Side-chain recognition between a nanobody and a SWIM-type domain

The target was a SWIM-type domain-containing protein from a Thorarchaeota archaeon.

Target sequence: MVLNMHEANMIAEPEISQETIQYFRDRYGNRFIRALRAVEEGNVKLYTFQPSGTSLWVVSGREHDYLVMPSVFCSCRSFYQDVVIARKAPFCYHLLAQRIAEIRGQYKTINESDSARRSLLAMLRNAV

Starting nanobody, numbered sequentially along the chain: EVQLVESGGGLVQAGGSLRLSCVASGITSGKLDTAWYRQPPGNERDWVATIFKGIPLYADSVKGRFTVSRDNAKNTLYLQMNSLEPEDTATYYCWDDDREIWGQGTLVTVSS

Co-folded model of the target and the binder:
Amino acid sequence: MVLNMHEANMIAEPEISQETIQYFRDRYGNRFIRALRAVEEGNVKLYTFQPSGTSLWVVSGREHDYLVMPSVFCSCRSFYQDVVIARKAPFCYHLLAQRIAEIRGQYKTINESDSARRSLLAMLRNAV
Amino acid sequence: EVQLVESGGGLVQAGGSLRLSCVASGITSGKLDTAWYRQPPGNERDWVATIFKGIPLYADSVKGRFTVSRDNAKNTLYLQMNSLEPEDTATYYCWDDDREIWGQGTLVTVSS
């Protein structure tokens, strides 16, 4: 699970306090700093598809875009290596960025037709 | 082409002070997002201090003794280390999170 209820409430504050930032840095390390920066820089996107009403989350990194399935999966190498294989981390920074963006309502929404969904998924697979 | 160069390390007695500097060169665009880490002899590299959006953040072990600050005009990150303890002995590194690069390190040795 990415962030429990208490942590989600802390992130939901209109102005994230220094105490809150310190708490998350202590707990999640640099993953939190990178995640919060990604949200603030507009790198978290929600694609919505019509008429199905389905959606996909994408988090942009420096060189690649990554598919994020909330609390379940990220297409980045860190998720595979550190979360799944090594079990060194509870999540990658992209999963955390998506969760923060969702809690704060701070993401770009991109509306597409259902026909564009397949093309987007293919593009994300080939970029990985 | 961006390089981080730490300086200011040395030998100091317990209770003493040192000021470390991390100068970034080769910055042509983008924001400098640097932090301090340290690697005690025979141990993993540990986070020490970060400035995030002007907010200083510290590891518990250094709170109240160390102060991180930044001079953006000089692309320089500082670490003022007071009340040094032998446990502070380490190689101190500057890290740029945006570019994922380390400096060469500067050795701090605190004698009892």

All structures and outcomes described here were predicted by computation, and no binding was measured.

1. The swap F52Y, in the binder's CDR2, was predicted to stabilize the complex. Tyrosine lay against the same target residues as phenylalanine had: the aliphatic I21, I33 and L36, along with R37. An aromatic ring suits such a largely nonpolar patch, but the unchanged contacts did not explain the gain from the added hydroxyl. This variant became the best design so far.

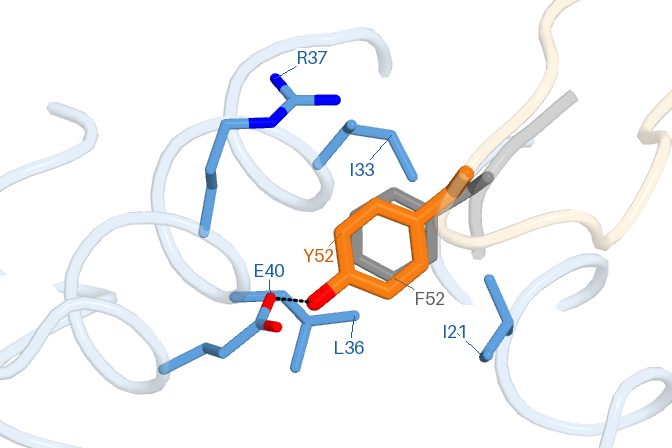
F52Y is shown with target I21, I33, L36, R37 and E40, with the old side chain gray, the new one orange and the target's residues blue. Each close-up shows one of several predicted models, with close polar atoms joined by dashes; the text follows the consensus of the predictions, so the two can differ.

2. Y52E, combined with D97Y in CDR3, scored far below the best design so far. The variant could not be placed reliably on the target. Glutamate put a charge where the ring had covered nonpolar side chains, while tyrosine displaced an aspartate that had hydrogen-bonded to target N30 and paired with R34. Either swap could have been responsible, and neither was kept.

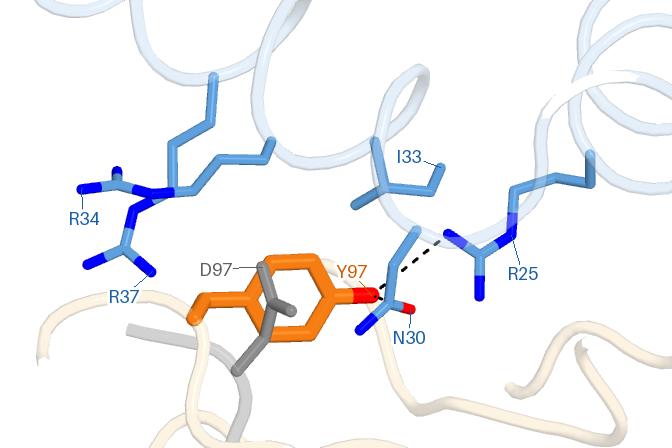
D97Y is shown with target R25, N30, I33, R34 and R37.

3. The pair Y52F and K53A was strongly disfavored by the calculation. No dependable binding arrangement emerged, and the pair was dropped. The binder's K53, in CDR2, had rested against target E40 and formed a salt bridge with it, which alanine cannot do. Since the starting design had accommodated F52, the missing lysine was the likelier cause, although it was not tested alone.

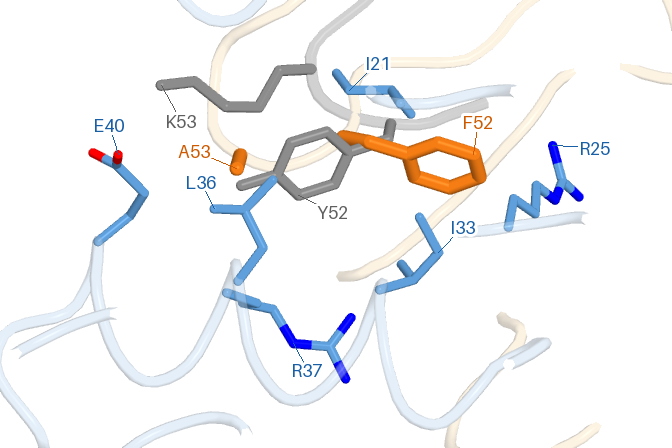
Y52F and K53A are shown with target I21, R25, I33, L36, R37 and E40.

4. On its own, Y52V was predicted to destabilize the complex greatly. The binder's position became uncertain, so tyrosine stayed. Valine is hydrophobic but short, and it probably could not span target I21, I33, L36 and R37 as a ring did. Nonpolar character alone appeared insufficient at this position.

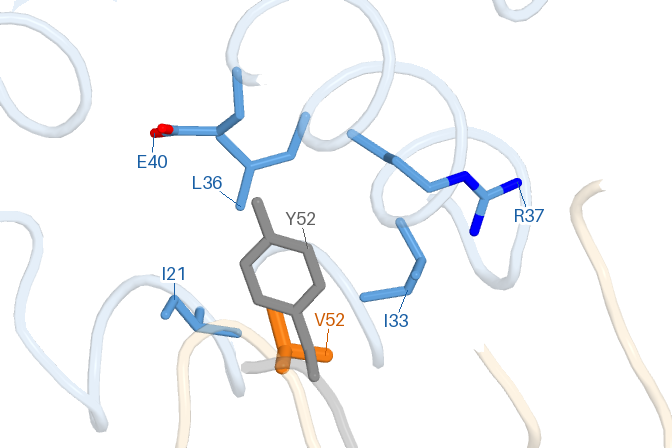
Y52V is shown with target I21, I33, L36, R37 and E40.

5. With K31R added in CDR1, Y52V scored far below the best design so far. Of the ring's former partners, valine reached only target I33. Arginine turned the lysine's glancing contact with target E41 into a salt bridge, but also lay against the like-charged R37. Neither that bridge nor a new contact between binder L57 and target R25 made up for the smaller side chain, and both swaps were discarded.

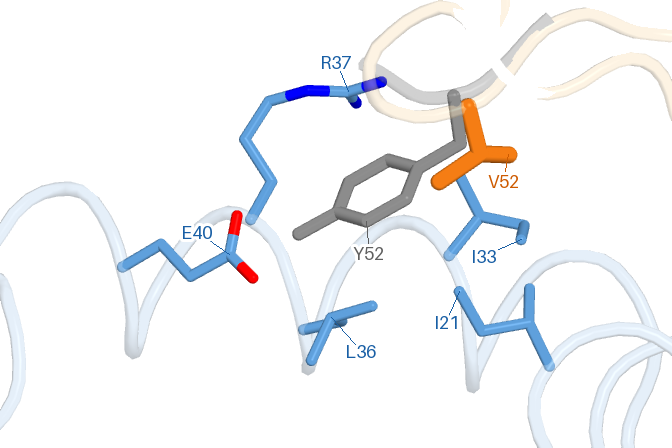
Y52V is shown with target I21, I33, L36, R37 and E40.

6. K31N left the predicted stability about the same. Asparagine made a hydrogen bond to target E41, which lysine had only grazed, while binder Y52 lost touch with target I21. The changes may have offset each other, or position 31 may simply have contributed little. The swap was not carried forward.

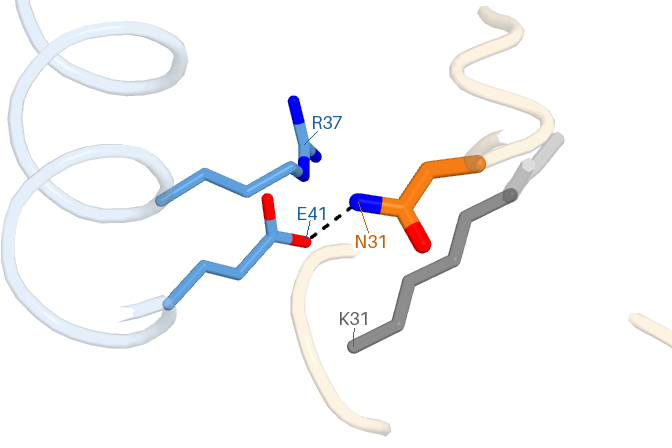
K31N is shown with target R37 and E41.

7. L32D in CDR1, together with D97L, was favored by the calculation. Binder L32 had made no lasting contact, whereas aspartate formed a salt bridge with target R37. At position 97, leucine gave up the hydrogen bond to target N30 and the salt bridge with R34, but lay against N30, I33 and R34, with a backbone hydrogen bond to R34. Binder Y37 and T50 now hydrogen-bonded to N30, and L57 reached target R25, although binder D33 no longer nestled against R37. Nonpolar coverage of the helix may have been worth more than the old charge pair, but the credit could not be divided between the swaps. Both joined Y52 in the best design so far.

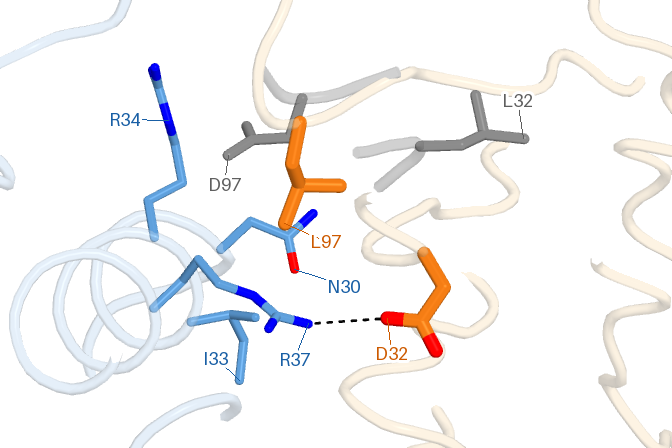
D97L and L32D are shown with target N30, I33, R34 and R37.

8. A variant carrying L57F in CDR2 and D98E in CDR3 was predicted to destabilize the complex severely. It had no well-defined placement and was set aside. Binder L57 had fitted among target I21, Q22, R25 and I33, while D98 had made a salt bridge with R62 and a backbone hydrogen bond to R34. Both replacements kept the general chemistry but added size, so either might have spoiled the fit.

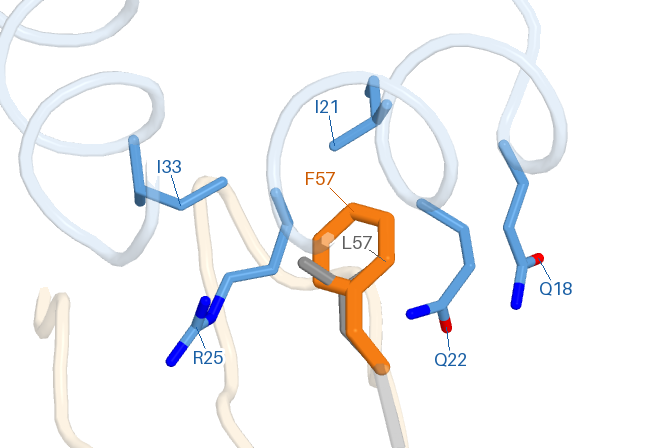
L57F is shown with target Q18, I21, Q22, R25 and I33, with the variant laid onto the earlier design's pose.

9. D32V with L57P scored far below the best design so far. The prediction settled on no trustworthy arrangement. Valine could not maintain the salt bridge from binder position 32 to target R37, and proline offered less reach than leucine while constraining the backbone. Their effects could not be separated, and neither was retained.

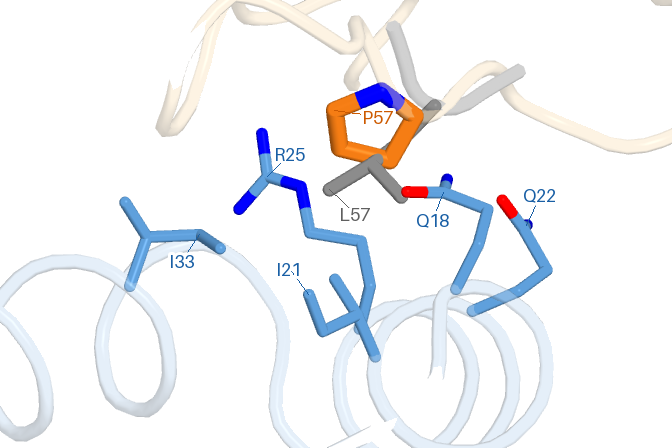
L57P is shown with target Q18, I21, Q22, R25 and I33.

10. The calculation disfavored D33A, in CDR1. Alanine still touched target R37 but could not form the aspartate's salt bridge. Binder D98 took up a pairing with R37, evidently without full compensation. This suggested that the arginine was best met by a negative charge at binder position 33, and the aspartate stayed.

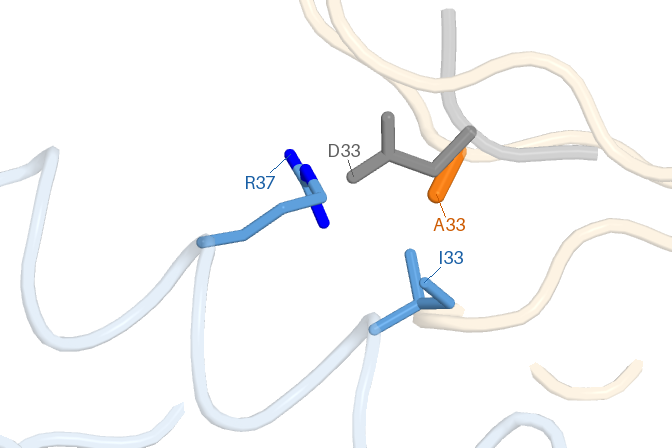
D33A is shown with target I33 and R37.

11. K53H was strongly disfavored. Histidine lay against target E40 and hydrogen-bonded to it, but the lysine's salt bridge and its contact with R37 were gone. Other binder-to-target links also disappeared: K31 to E41, T50 to N30 and L57 to I33. New ones from binder Y37 to target R25 and from D98 to R37 did not rescue the variant. A shorter, mostly neutral side chain seemed a poor substitute for the long cation, so lysine was kept.

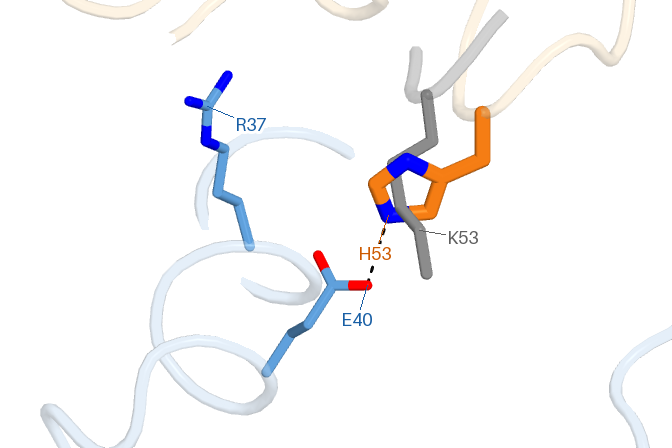
K53H is shown with target R37 and E40.

12. Pairing L57F with L97I gave a variant that scored far below the best design so far. Phenylalanine kept target I21 and Q22 and gained Q18, but lost R25 and I33, and the neighboring binder P56 lost its backbone hydrogen bond to Q18. Isoleucine retained the contacts with target N30, I33 and R34, though not the backbone hydrogen bond to R34. Altered side-chain shape may have displaced the backbone in either loop, and both leucines remained.

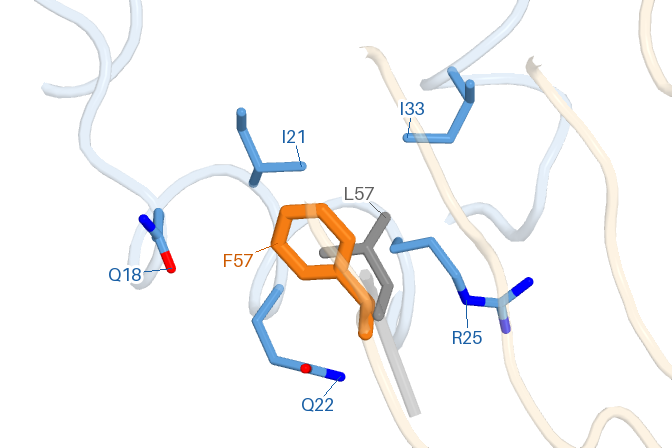
L57F is shown with target Q18, I21, Q22, R25 and I33.

13. Y52V and K53D together were predicted to destabilize the complex greatly. No reliable placement was found, and the variant was abandoned. Valine removed a tyrosine that by now also hydrogen-bonded to target E40, and aspartate put a negative charge where lysine had paired with that same glutamate. Repulsion was plausible, but Y52V alone had already caused a loss of this kind.

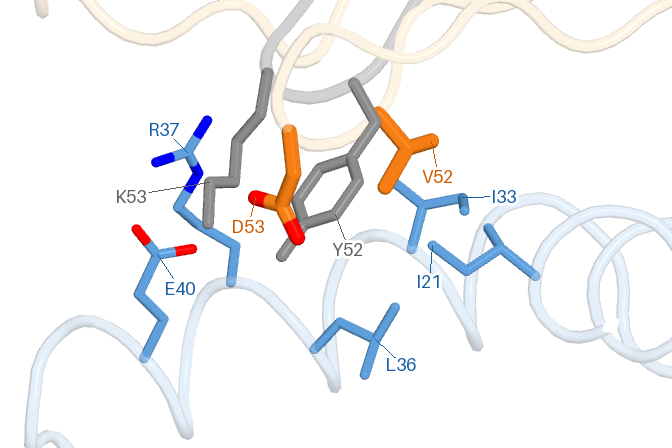
Y52V and K53D are shown with target I21, I33, L36, R37 and E40, with the variant laid onto the earlier design's pose.

14. The glycine swaps S29G in CDR1 and P56G in CDR2 scored above the best design so far. Binder position 29 had no persistent target contact before or after, and G56 preserved the proline's backbone hydrogen bond to target Q18. The contact gained lay elsewhere, between binder T50 and target I33. Greater backbone freedom may have let the loops settle, though the contacts did not show which swap mattered. Both were carried forward.

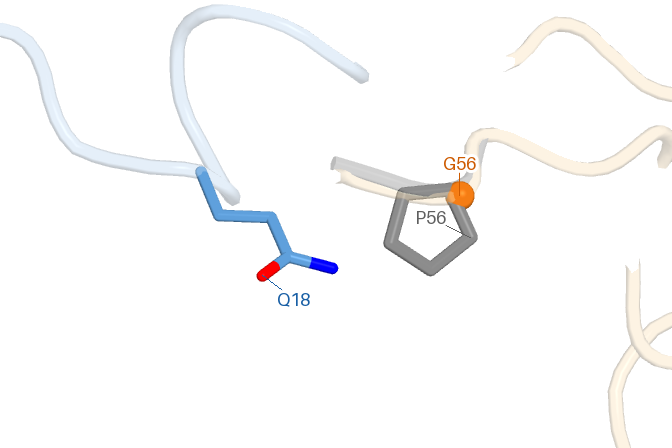
P56G is shown with target Q18.

15. The calculation strongly disfavored Y52F combined with L57R. The binder's placement was unresolved, and neither swap was adopted. Phenylalanine lacked the hydroxyl for hydrogen bonding to target E40, while arginine brought a long cation to a site bordered by I21, I33 and the positive R25. That mismatch may have been the larger problem, but it was not isolated.

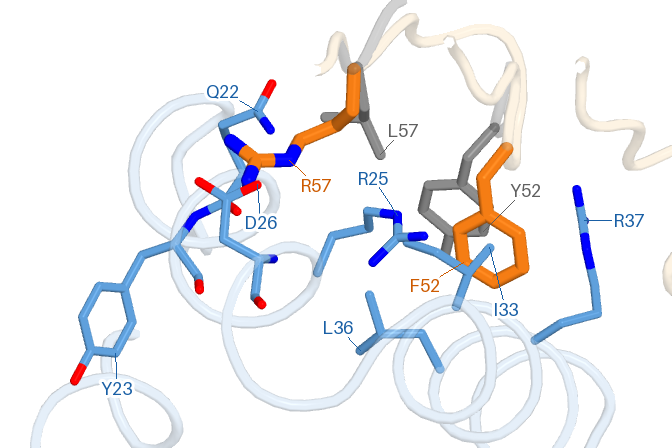
Y52F and L57R are shown with target Q22, Y23, R25, D26, I33, L36 and R37, with the variant laid onto the earlier design's pose.

16. Taken alone, L57P was predicted to destabilize the complex. Proline still met target I21, Q22 and R25 but fell short of I33, and binder E100 no longer lay against target R34. Leucine's reach across to I33 appeared to matter, and it was retained.

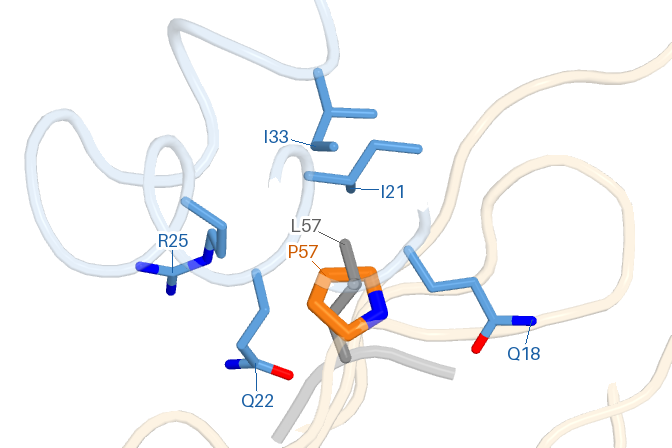
L57P is shown with target Q18, I21, Q22, R25 and I33.

17. The swap L57I scored far below the best design so far. Like proline, isoleucine kept target I21, Q22 and R25 and missed I33. Binder Y52 also lost I33, T50 lost its hydrogen bond to N30, and E100 lost its close fit against R34, while D32 gained a backbone hydrogen bond to R37. Isoleucine branches nearer the backbone than leucine does, and that difference in shape may have shifted the surrounding interface. The swap was rejected.

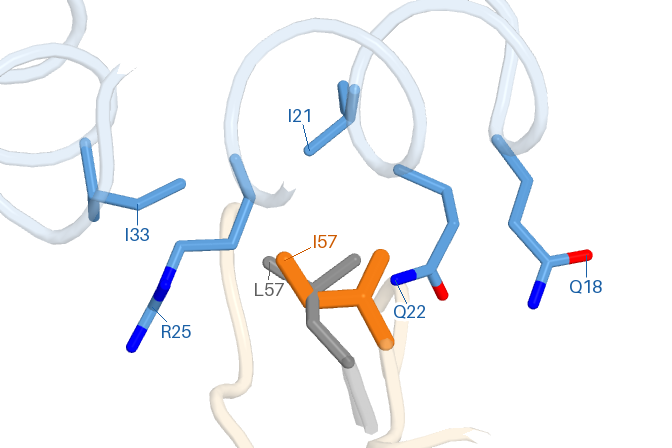
L57I is shown with target Q18, I21, Q22, R25 and I33.

18. Y52E with D98E was heavily disfavored by the calculation. The variant had no convincing arrangement on the target and was not kept. Glutamate at binder position 52 put a negative charge on the nonpolar patch and near target E40, while the longer acid at 98 may have disturbed the pairing with target R62. Neither swap was tested singly.

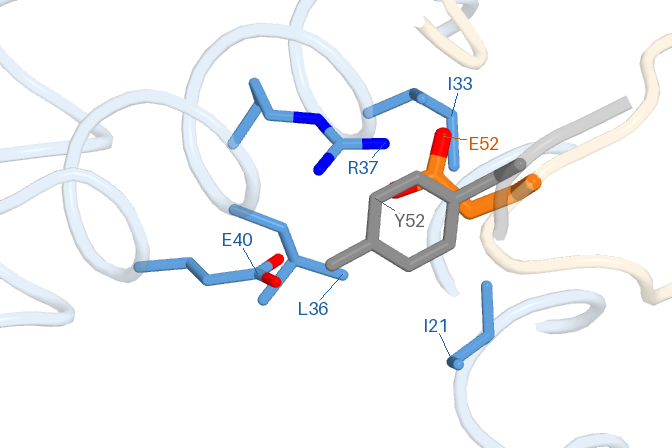
Y52E is shown with target I21, I33, L36, R37 and E40, with the variant laid onto the earlier design's pose.

19. L97Q was predicted to destabilize the complex substantially. Glutamine stayed against target R34 but lost N30, I33 and the backbone hydrogen bond to R34. Binder D98 lost its own backbone bond to R34, and the contacts of T50 with target I33 and R99 with target R62 also lapsed. A polar amide apparently could not seat CDR3 on the helix as leucine had, and the swap was discarded.

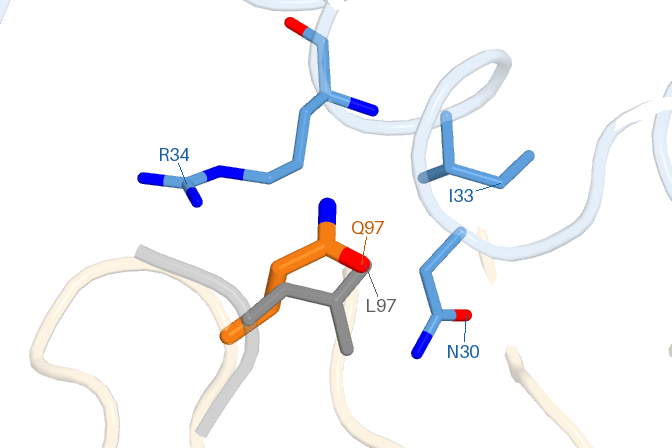
L97Q is shown with target N30, I33 and R34.

The best design overall was variant 14, which carried S29G, L32D, F52Y, P56G and D97L and scored far above the starting nanobody, with a confidently predicted interface.

Final sequence: EVQLVESGGGLVQAGGSLRLSCVASGITGGKDDTAWYRQPPGNERDWVATIYKGIGLYADSVKGRFTVSRDNAKNTLYLQMNSLEPEDTATYYCWDLDREIWGQGTLVTVSS

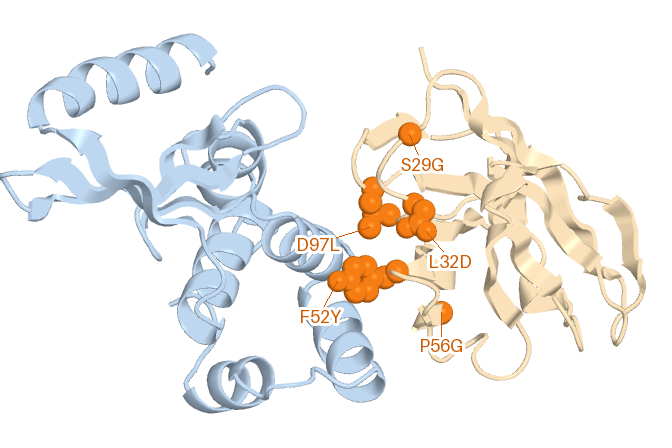
The whole final complex is shown with the target pale blue, the binder pale orange and the side chains that differ from the start as orange spheres.

The predictions favored a binder that covered the nonpolar helical surface around target I33 with closely fitting side chains. Binder position 52 called for an aromatic ring across target I21, I33, L36 and R37, preferably tyrosine, which could also hydrogen-bond to E40. Position 57 called for leucine, reaching from target I21, Q22 and R25 to I33. Leucine was also preferred at 97, against target N30, I33 and R34.

Around this core, the calculation favored opposite charges, with binder K53 facing target E40 and D33 facing R37. The final model also paired binder D98 with target R62 and E100 with R34, and its CDR2 backbone hydrogen-bonded to target Q18 and Q22, although none of these links was tested in isolation. Position 31 tolerated asparagine, while D32 and the glycines at 29 and 56 were supported only in combination.

The changes to avoid, by these predictions, were a small side chain at binder position 52, loss of charge at 33 or 53, a polar amide at 97, and replacement of L57, even by its isomer isoleucine.